The target is a nucleotidyltransferase domain protein.

Target sequence: MRKIISSRIDKAIKEFCELLKQQLGGKLLATRLFGSVARGTATPESDIDILVVVKNEDKLTREIVIEAAVDINLKYDVVISPIIMSAARYSGPLFQETFFYKSIQEEGIPL

Starting nanobody: QLQLVETGGGLVKPGGSLRLSCVVSGFTSSNYDLAWVRQAPGKELEWVSSIESRDGSIYYEDSVKGRFTISTDNAKNTLYLQMSSLKPEDTAVYYCARVDLDALPPGYWGQGTQVTVSS

Predicted starting complex, target first:
């Protein structure tokens, strides 16, 4: 059970990231896995938390990320939960003081 | 120490042209973008154009496609932005940036150069 779940999650993450690279191209700066999957404490009910850092946040970029997550979630029966941020917001001083930023720095896994 | 120095800004009439230059000194990793970003008054930073040093992939923000051209001269460690058909909406401080994609802070930024497009 756990090995099959891990393999399904790994395939879902890889395909999600490939879709983002294909559809966003140069608009995509980085992806980071975080949360319980990154910590190794995930259960079958856990979301797959992925930070998606983009050059500029706009409606089209958000739609592409959400559609890719929906497609992969349906295909693999998982729950990818993307958080989308512009480079400017991610690097901003208010965000850098948040627990979330510190969590990404401590446990985020580059994808 | 990495340093980025922008030049070439100024006041120009709509329809005009400017070429921005950025001299990059110092060393960092090879996994990075070189970029032009801008900040118009009262707006957030906007990524304008970038080039990935690994394979030369080029990005343009949709509003500048066909009007702006990014390029490098590796012998001079210089990044350029050729701006043509300038519009008042292009008025901003333009920053040169070197972004390390693996580290995920924005990387290194210059002081910026003002571009003003006005009648």
């Amino acid at each position: 059970m756990r090995k099959i779940i891990s393999s399904r999650i790994d395939k879902a993450i890889k395909e999600f990231c490939e879709l983002l690279k294909q559809q966003l191209g140069g608009k995509l700066l980085a992806t980071r896995l975080f949360g319980s999957v990154a910590r190794g404490t995930a259960t079958p009910e856990s979301d797959i938390d992925i930070l998606v850092v983009v050059k500029n946040e706009d409606k089209l970029t958000r739609e592409i990320v959400i559609e890719a997550a929906v497609d992969i979630n349906l295909k693999y029966d998982v729950v990818i939960s993307p958080i989308i941020m512009s480079a400017a917001r991610y690097s901003g001083p208010l965000f850098q003081e948040t627990f979330f930023y510190k969590s990404i720095q401590e446990e985020g896994i580059p994808l | 120490q990495l340093q980025l120095v922008e030049t070439g800004g100024g006041l120009v009439k709509p329809g005009g042209s400017l070429r921005l230059s950025c001299v990059v000194s110092g060393f960092t990793s090879s996994n990075y973008d070189l970029a032009w970003v801008r900040q118009a008054p009262g707006k957030e930073l906007e990524w304008v154009s970038s080039i990935e040093s690994r394979d030369g992939s080029i990005y343009y923000e949709d509003s500048v496609k066909g009007r702006f051209t990014i390029s490098t001269d590796n012998a001079k460690n210089t990044l350029y932005l050729q701006m043509s058909s300038l519009k008042p909406e292009d008025t901003a401080v333009y920053y040169c940036a070197r972004v390390d994609l693996d580290a995920l802070p924005p990387g290194y930024w210059g002081q910026g150069t003002q571009v003003t497009v006005s009648s």

All structures and binding outcomes here are computed predictions, and none comes from an assay.

## Variant 1: S50K

S50K scores far below the starting design. S50, in the binder's CDR2, only grazes target K55, and with lysine there the model finds no reliable binding pose. A long, positive side chain probably crowds this spot and may also repel K55.

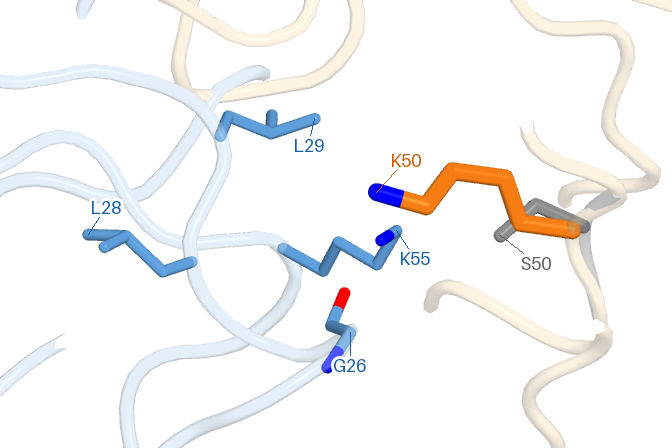
S50K overlaid on the earlier pose near target L29 and K55, with the old side chain gray, the new one orange and target residues blue. The close-ups each come from a single predicted structure, whose polar contacts are dashed; some don't hold up in repeat predictions, and the text doesn't count them.

## Variant 2: S50Y + L104H + P106Q

This combination also lands far below the start, without a dependable pose. Before the swaps, the binder's CDR3 rests L104 against target A30, R32, V53 and Y90, and P106 against target S91. Polar replacements could weaken that packing, or tyrosine could be too bulky at 50, but the effects cannot be separated.

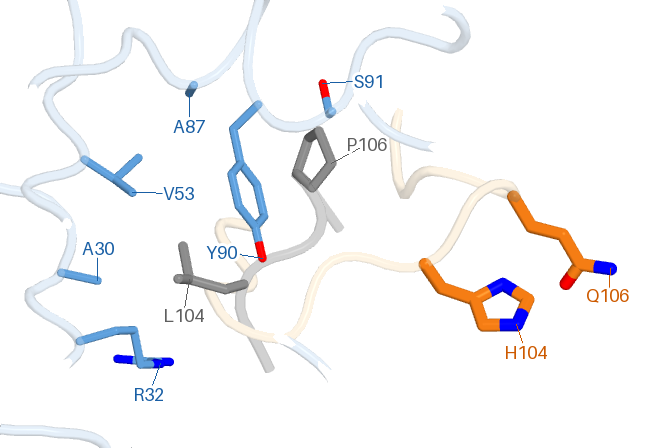
L104H and P106Q overlaid on the earlier pose, with target A30, R32, V53, Y90 and S91.

## Variant 3: S50D + A103S + P106Y

Together, these swaps score far below the start. Binder A103 originally just brushes target R32, while P106 sits on target S91. Aspartate at 50 looks like a reasonable partner for target K55, but the variant has no credible pose in which to check that pairing.

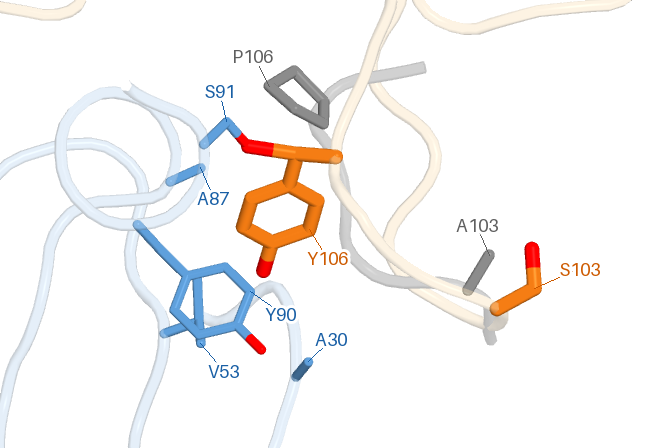
P106Y and A103S, with target A30, V53, Y90 and S91.

## Variant 4: L101E + D102Y + P106S

The result is again far below the start, with the binder's placement uncertain. Binder L101 and D102 originally make backbone hydrogen bonds to target R32. Such bonds depend on loop shape, so new side chains and the loss of a stiffening proline could disrupt them indirectly.

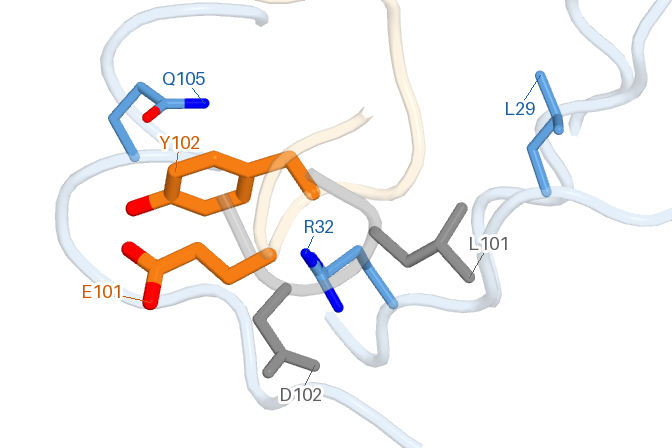
D102Y and L101E, with target L29, R32 and Q105.

## Variant 5: L104M

L104M scores about level with the start and is not kept. Methionine retains the contact with target R32 but trades target A30, V53 and Y90 for I104 and Q105. The flexible hydrophobic side chain seems to find different packing of similar value.

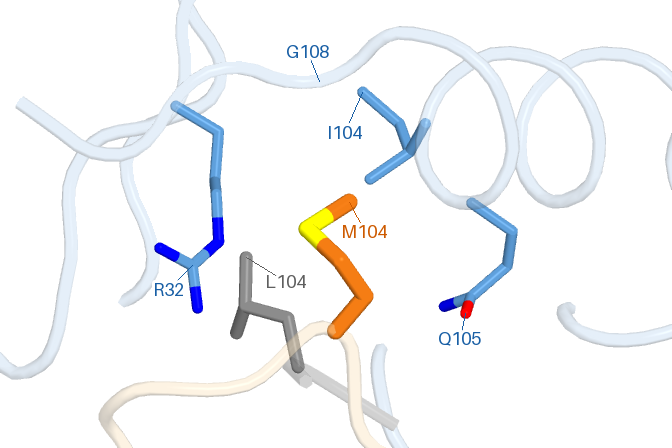
L104M near target R32, I104 and Q105, with the old binder overlaid on the new pose.

## Variant 6: Y59Q + P106H

This pair falls far below the start and yields no trustworthy pose. Binder Y59, in CDR2, originally lies against target G26, K27 and K55. Glutamine lacks the broad ring that probably suits this surface, though the swap at 106 may be just as responsible.

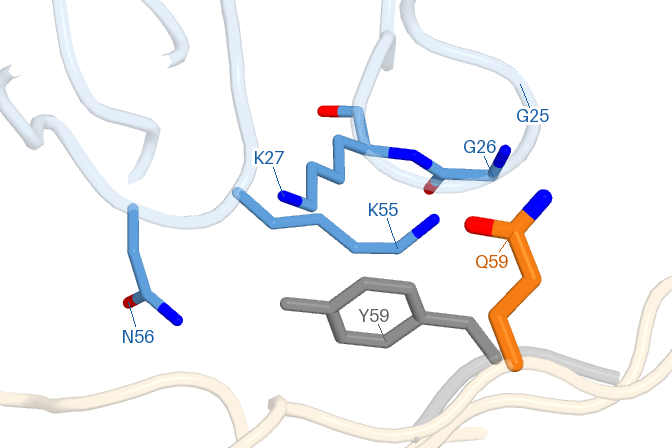
Y59Q overlaid on the earlier pose, with target G26, K27, K55 and N56.

## Variant 7: E52R

E52R scores above the start and becomes the working design. Glutamate at this CDR2 position has no consistent target contact, and arginine ends up near target K55, a pairing of like charges that does not explain the gain.

The benefit may come from repacking elsewhere. Binder V99 now meets target S91, binder L101 meets target L29, and binder L104 moves from target Y90 to Q105. Binder W47, meanwhile, loses target L29.

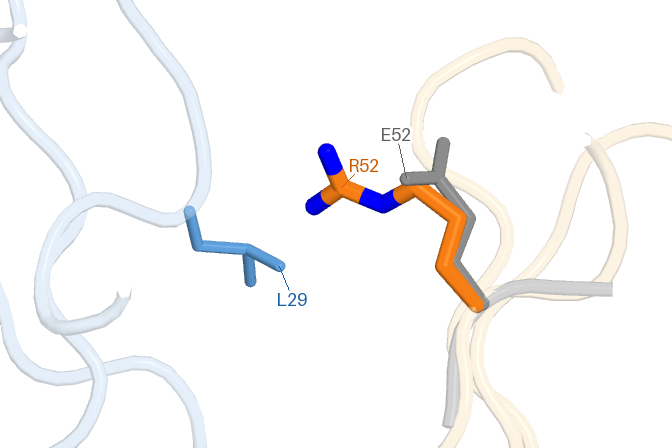
E52R beside target L29, with the old binder overlaid on the new pose.

## Variant 8: P105S + P106H + G107H

These swaps score far below the working design and leave the pose unresolved. In the working design, binder P106 nestles against target Y90, Q96 and Y101, while P105 and G107 make only light contact. Replacing two prolines and a glycine changes which backbone shapes are comfortable, which may unsettle CDR3.

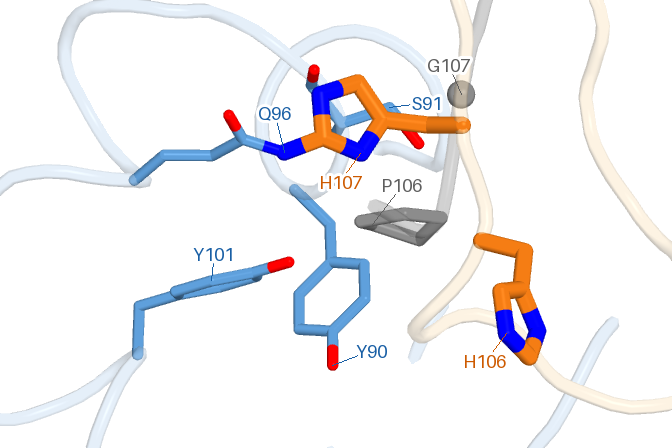
G107H and P106H, with target Y90, S91, Q96 and Y101.

## Variant 9: P106R

P106R roughly ties with the working design and is not carried forward. Arginine gives up proline's packing and only skims target Q96 and Y101. In apparent compensation, binder P105 settles on target Y90, and binder G107 forms a backbone-to-backbone hydrogen bond with target S91. Proline is therefore replaceable at 106 in this background.

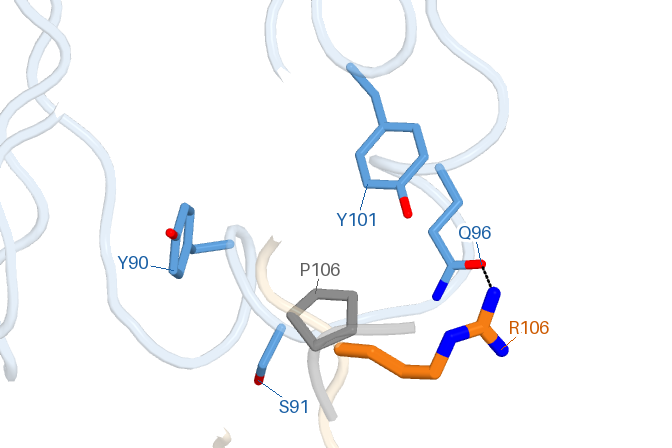
P106R, with target Y90, S91, Q96 and Y101.

## Variant 10: L104K + P105R

The pair comes in far below the working design, with no convincing pose. Beforehand, binder L104 lies against target Y101 and Q105, and binder P105 grazes target Q96 and Y101. Two long, charged side chains may be costly to bury here, especially on a loop that runs near target R32.

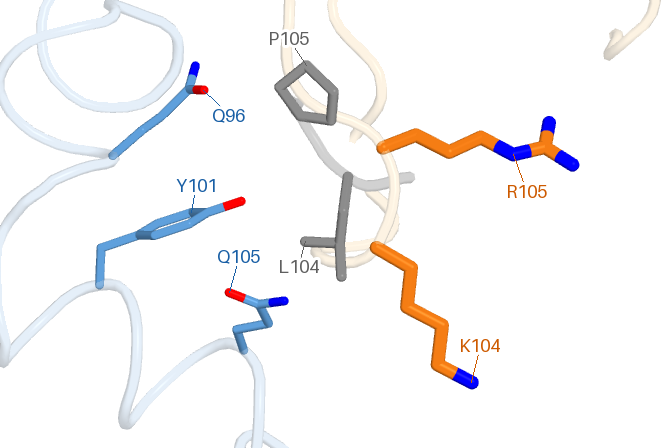
L104K and P105R overlaid on the earlier pose, with target Q96, Y101 and Q105.

## Variant 11: P105L + P106R + G107I

This set scores above the working design, and all three swaps are carried forward with E52R. Binder L105 packs against target A30, R32 and Y90, much of the patch that L104 covers in the start. I107 firms up glycine's faint contact with target S91, while R106 has no regular partner.

Elsewhere, binder S50 gains a hydrogen bond to target K55, binder D102 gains a backbone bond to target R32, and binder R52 no longer sits close to K55. Since P106R alone is neutral, the new hydrophobic side chains are plausible contributors, but neither is tested separately.

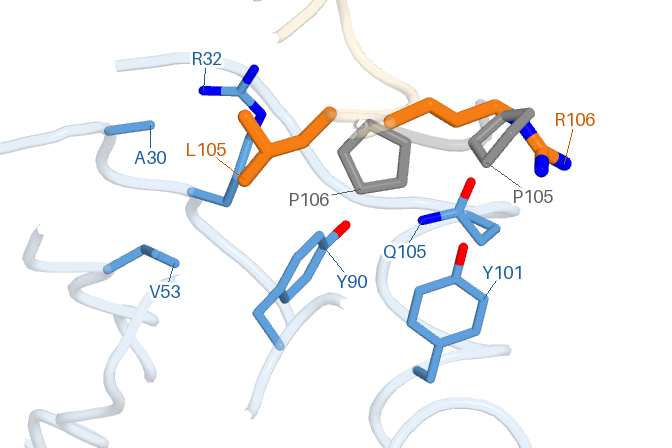
P105L and P106R near target A30, R32 and Y90, with the old binder overlaid on the new pose.

## Variant 12: L101Y

With L101Y, the binder scores below the working design. Leucine's backbone hydrogen bond to target R32 gives way to glancing contacts with target L29, A30 and R32. Binder R52 also loses its bond to the target L29 backbone, and binder A103 leaves target P110. The larger ring probably displaces the loop, and new contacts from binder W47, L105 and W109 do not make up for it.

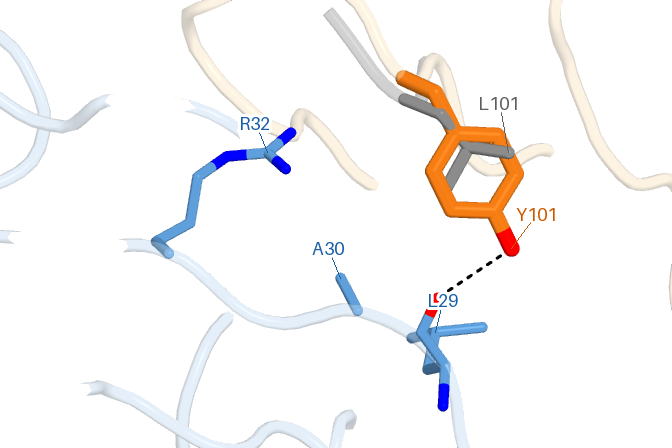
L101Y, with target L29, A30 and R32.

## Variant 13: A103Y + L105P + R106P

This variant drops far below the working design and cannot be placed reliably. Restoring the prolines removes the leucine that covers target A30, R32 and Y90, while tyrosine replaces a small alanine lying against target P110. Both prolines are tolerated in earlier designs, so crowding at 103 or a mismatch with binder I107 may be involved.

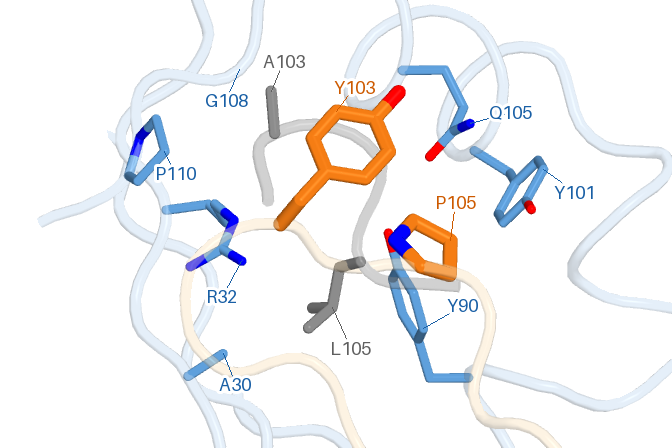
L105P and A103Y, with target A30, R32, Y90 and P110.

## Variant 14: Y59R + L105Y

These two swaps score far below the working design, and no clear pose emerges. Arginine at binder position 59 would bring positive charge toward target K27 and K55. Tyrosine at 105 may overfill the space by target A30, R32 and Y90. Either could account for the loss.

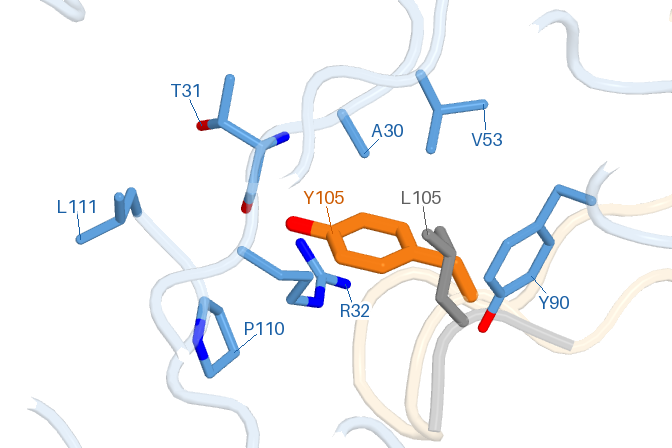
L105Y overlaid on the earlier pose, with target A30, R32, V53 and Y90.

## Variant 15: R106H

R106H scores on a par with the working design, so arginine stays. Histidine lightly touches target Y101, where arginine has no lasting contact, and binder L105 adds target V53. The side chain at 106 appears to contribute little in this arrangement.

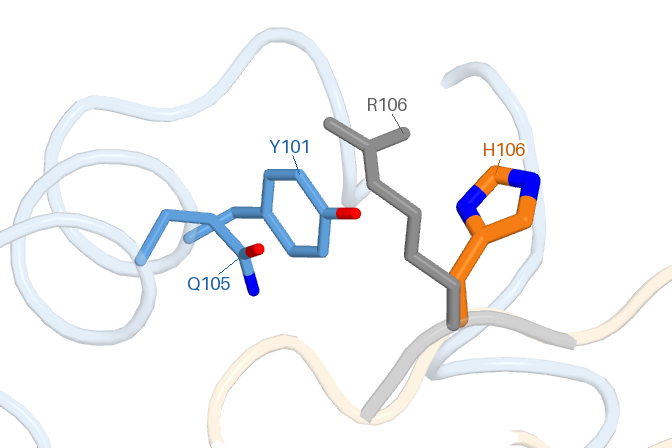
R106H, with target Y101 and Q105.

## Variant 16: D33E + L104P

D33E + L104P scores far above the working design, and both swaps are kept. In CDR1, aspartate only brushes target L29 and K55, whereas glutamate, one methylene longer, forms a salt bridge with K55. Binder P104 keeps leucine's packing on target Q105 but loses its backbone hydrogen bonds to target Y90 and Q105. Binder W47 also regains target L29.

The salt bridge is an appealing explanation, and proline may help hold the loop in shape, but neither swap can be credited alone.

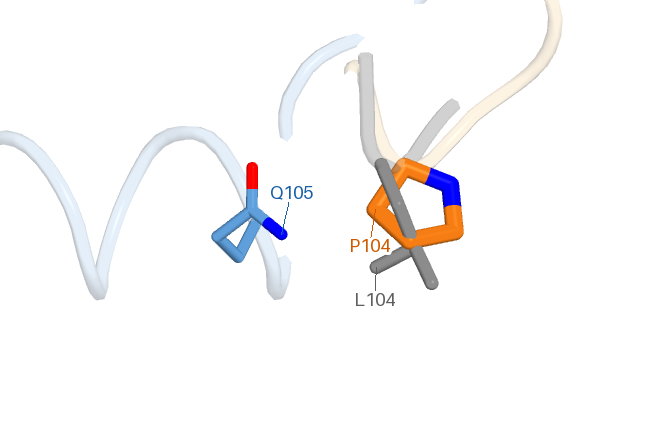
L104P beside target Q105.

## The resulting design

Variant 16 is the best overall and scores far above the start, with a confidently predicted interface. It carries D33E + E52R + L104P + P105L + P106R + G107I.

Final nanobody: QLQLVETGGGLVKPGGSLRLSCVVSGFTSSNYELAWVRQAPGKELEWVSSIRSRDGSIYYEDSVKGRFTISTDNAKNTLYLQMSSLKPEDTAVYYCARVDLDAPLRIYWGQGTQVTVSS

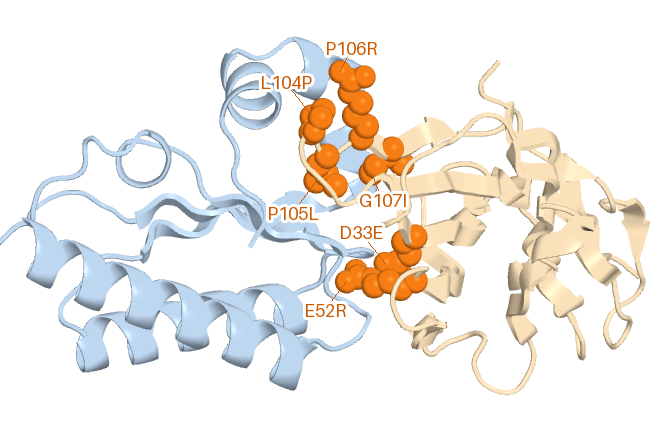
The final complex, with the target pale blue, the binder pale orange and side chains that differ from the start as orange spheres.

## What the predictions favor

Around target K55, the predictions favor an acid long enough to reach it (binder E33), a small hydrogen-bonding residue (S50) and aromatic packing (W47 and Y59). Arginine is preferred over glutamate at binder position 52, where it ultimately bonds to the backbone of target L29.

In CDR3, they favor a shape that lets binder L101 and D102 make backbone bonds to target R32, surrounded by small or medium nonpolar side chains. Binder V99 covers target L29, A103 meets target P110, and P104 meets target Q105. Binder L105 fits against target A30 and Y90, and I107 against target A87 and S91. The binder's framework extends this surface, with L45 on target A88 and W109 on target S91. Binder position 106 tolerates arginine or histidine.

The clearest things to avoid are lysine at binder position 50 and tyrosine at 101, since each scores lower on its own. Replacing Y59, putting tyrosine at 103 or 105, and placing positive charges at 104 and 105 also look unfavorable, though that evidence comes only from combined swaps.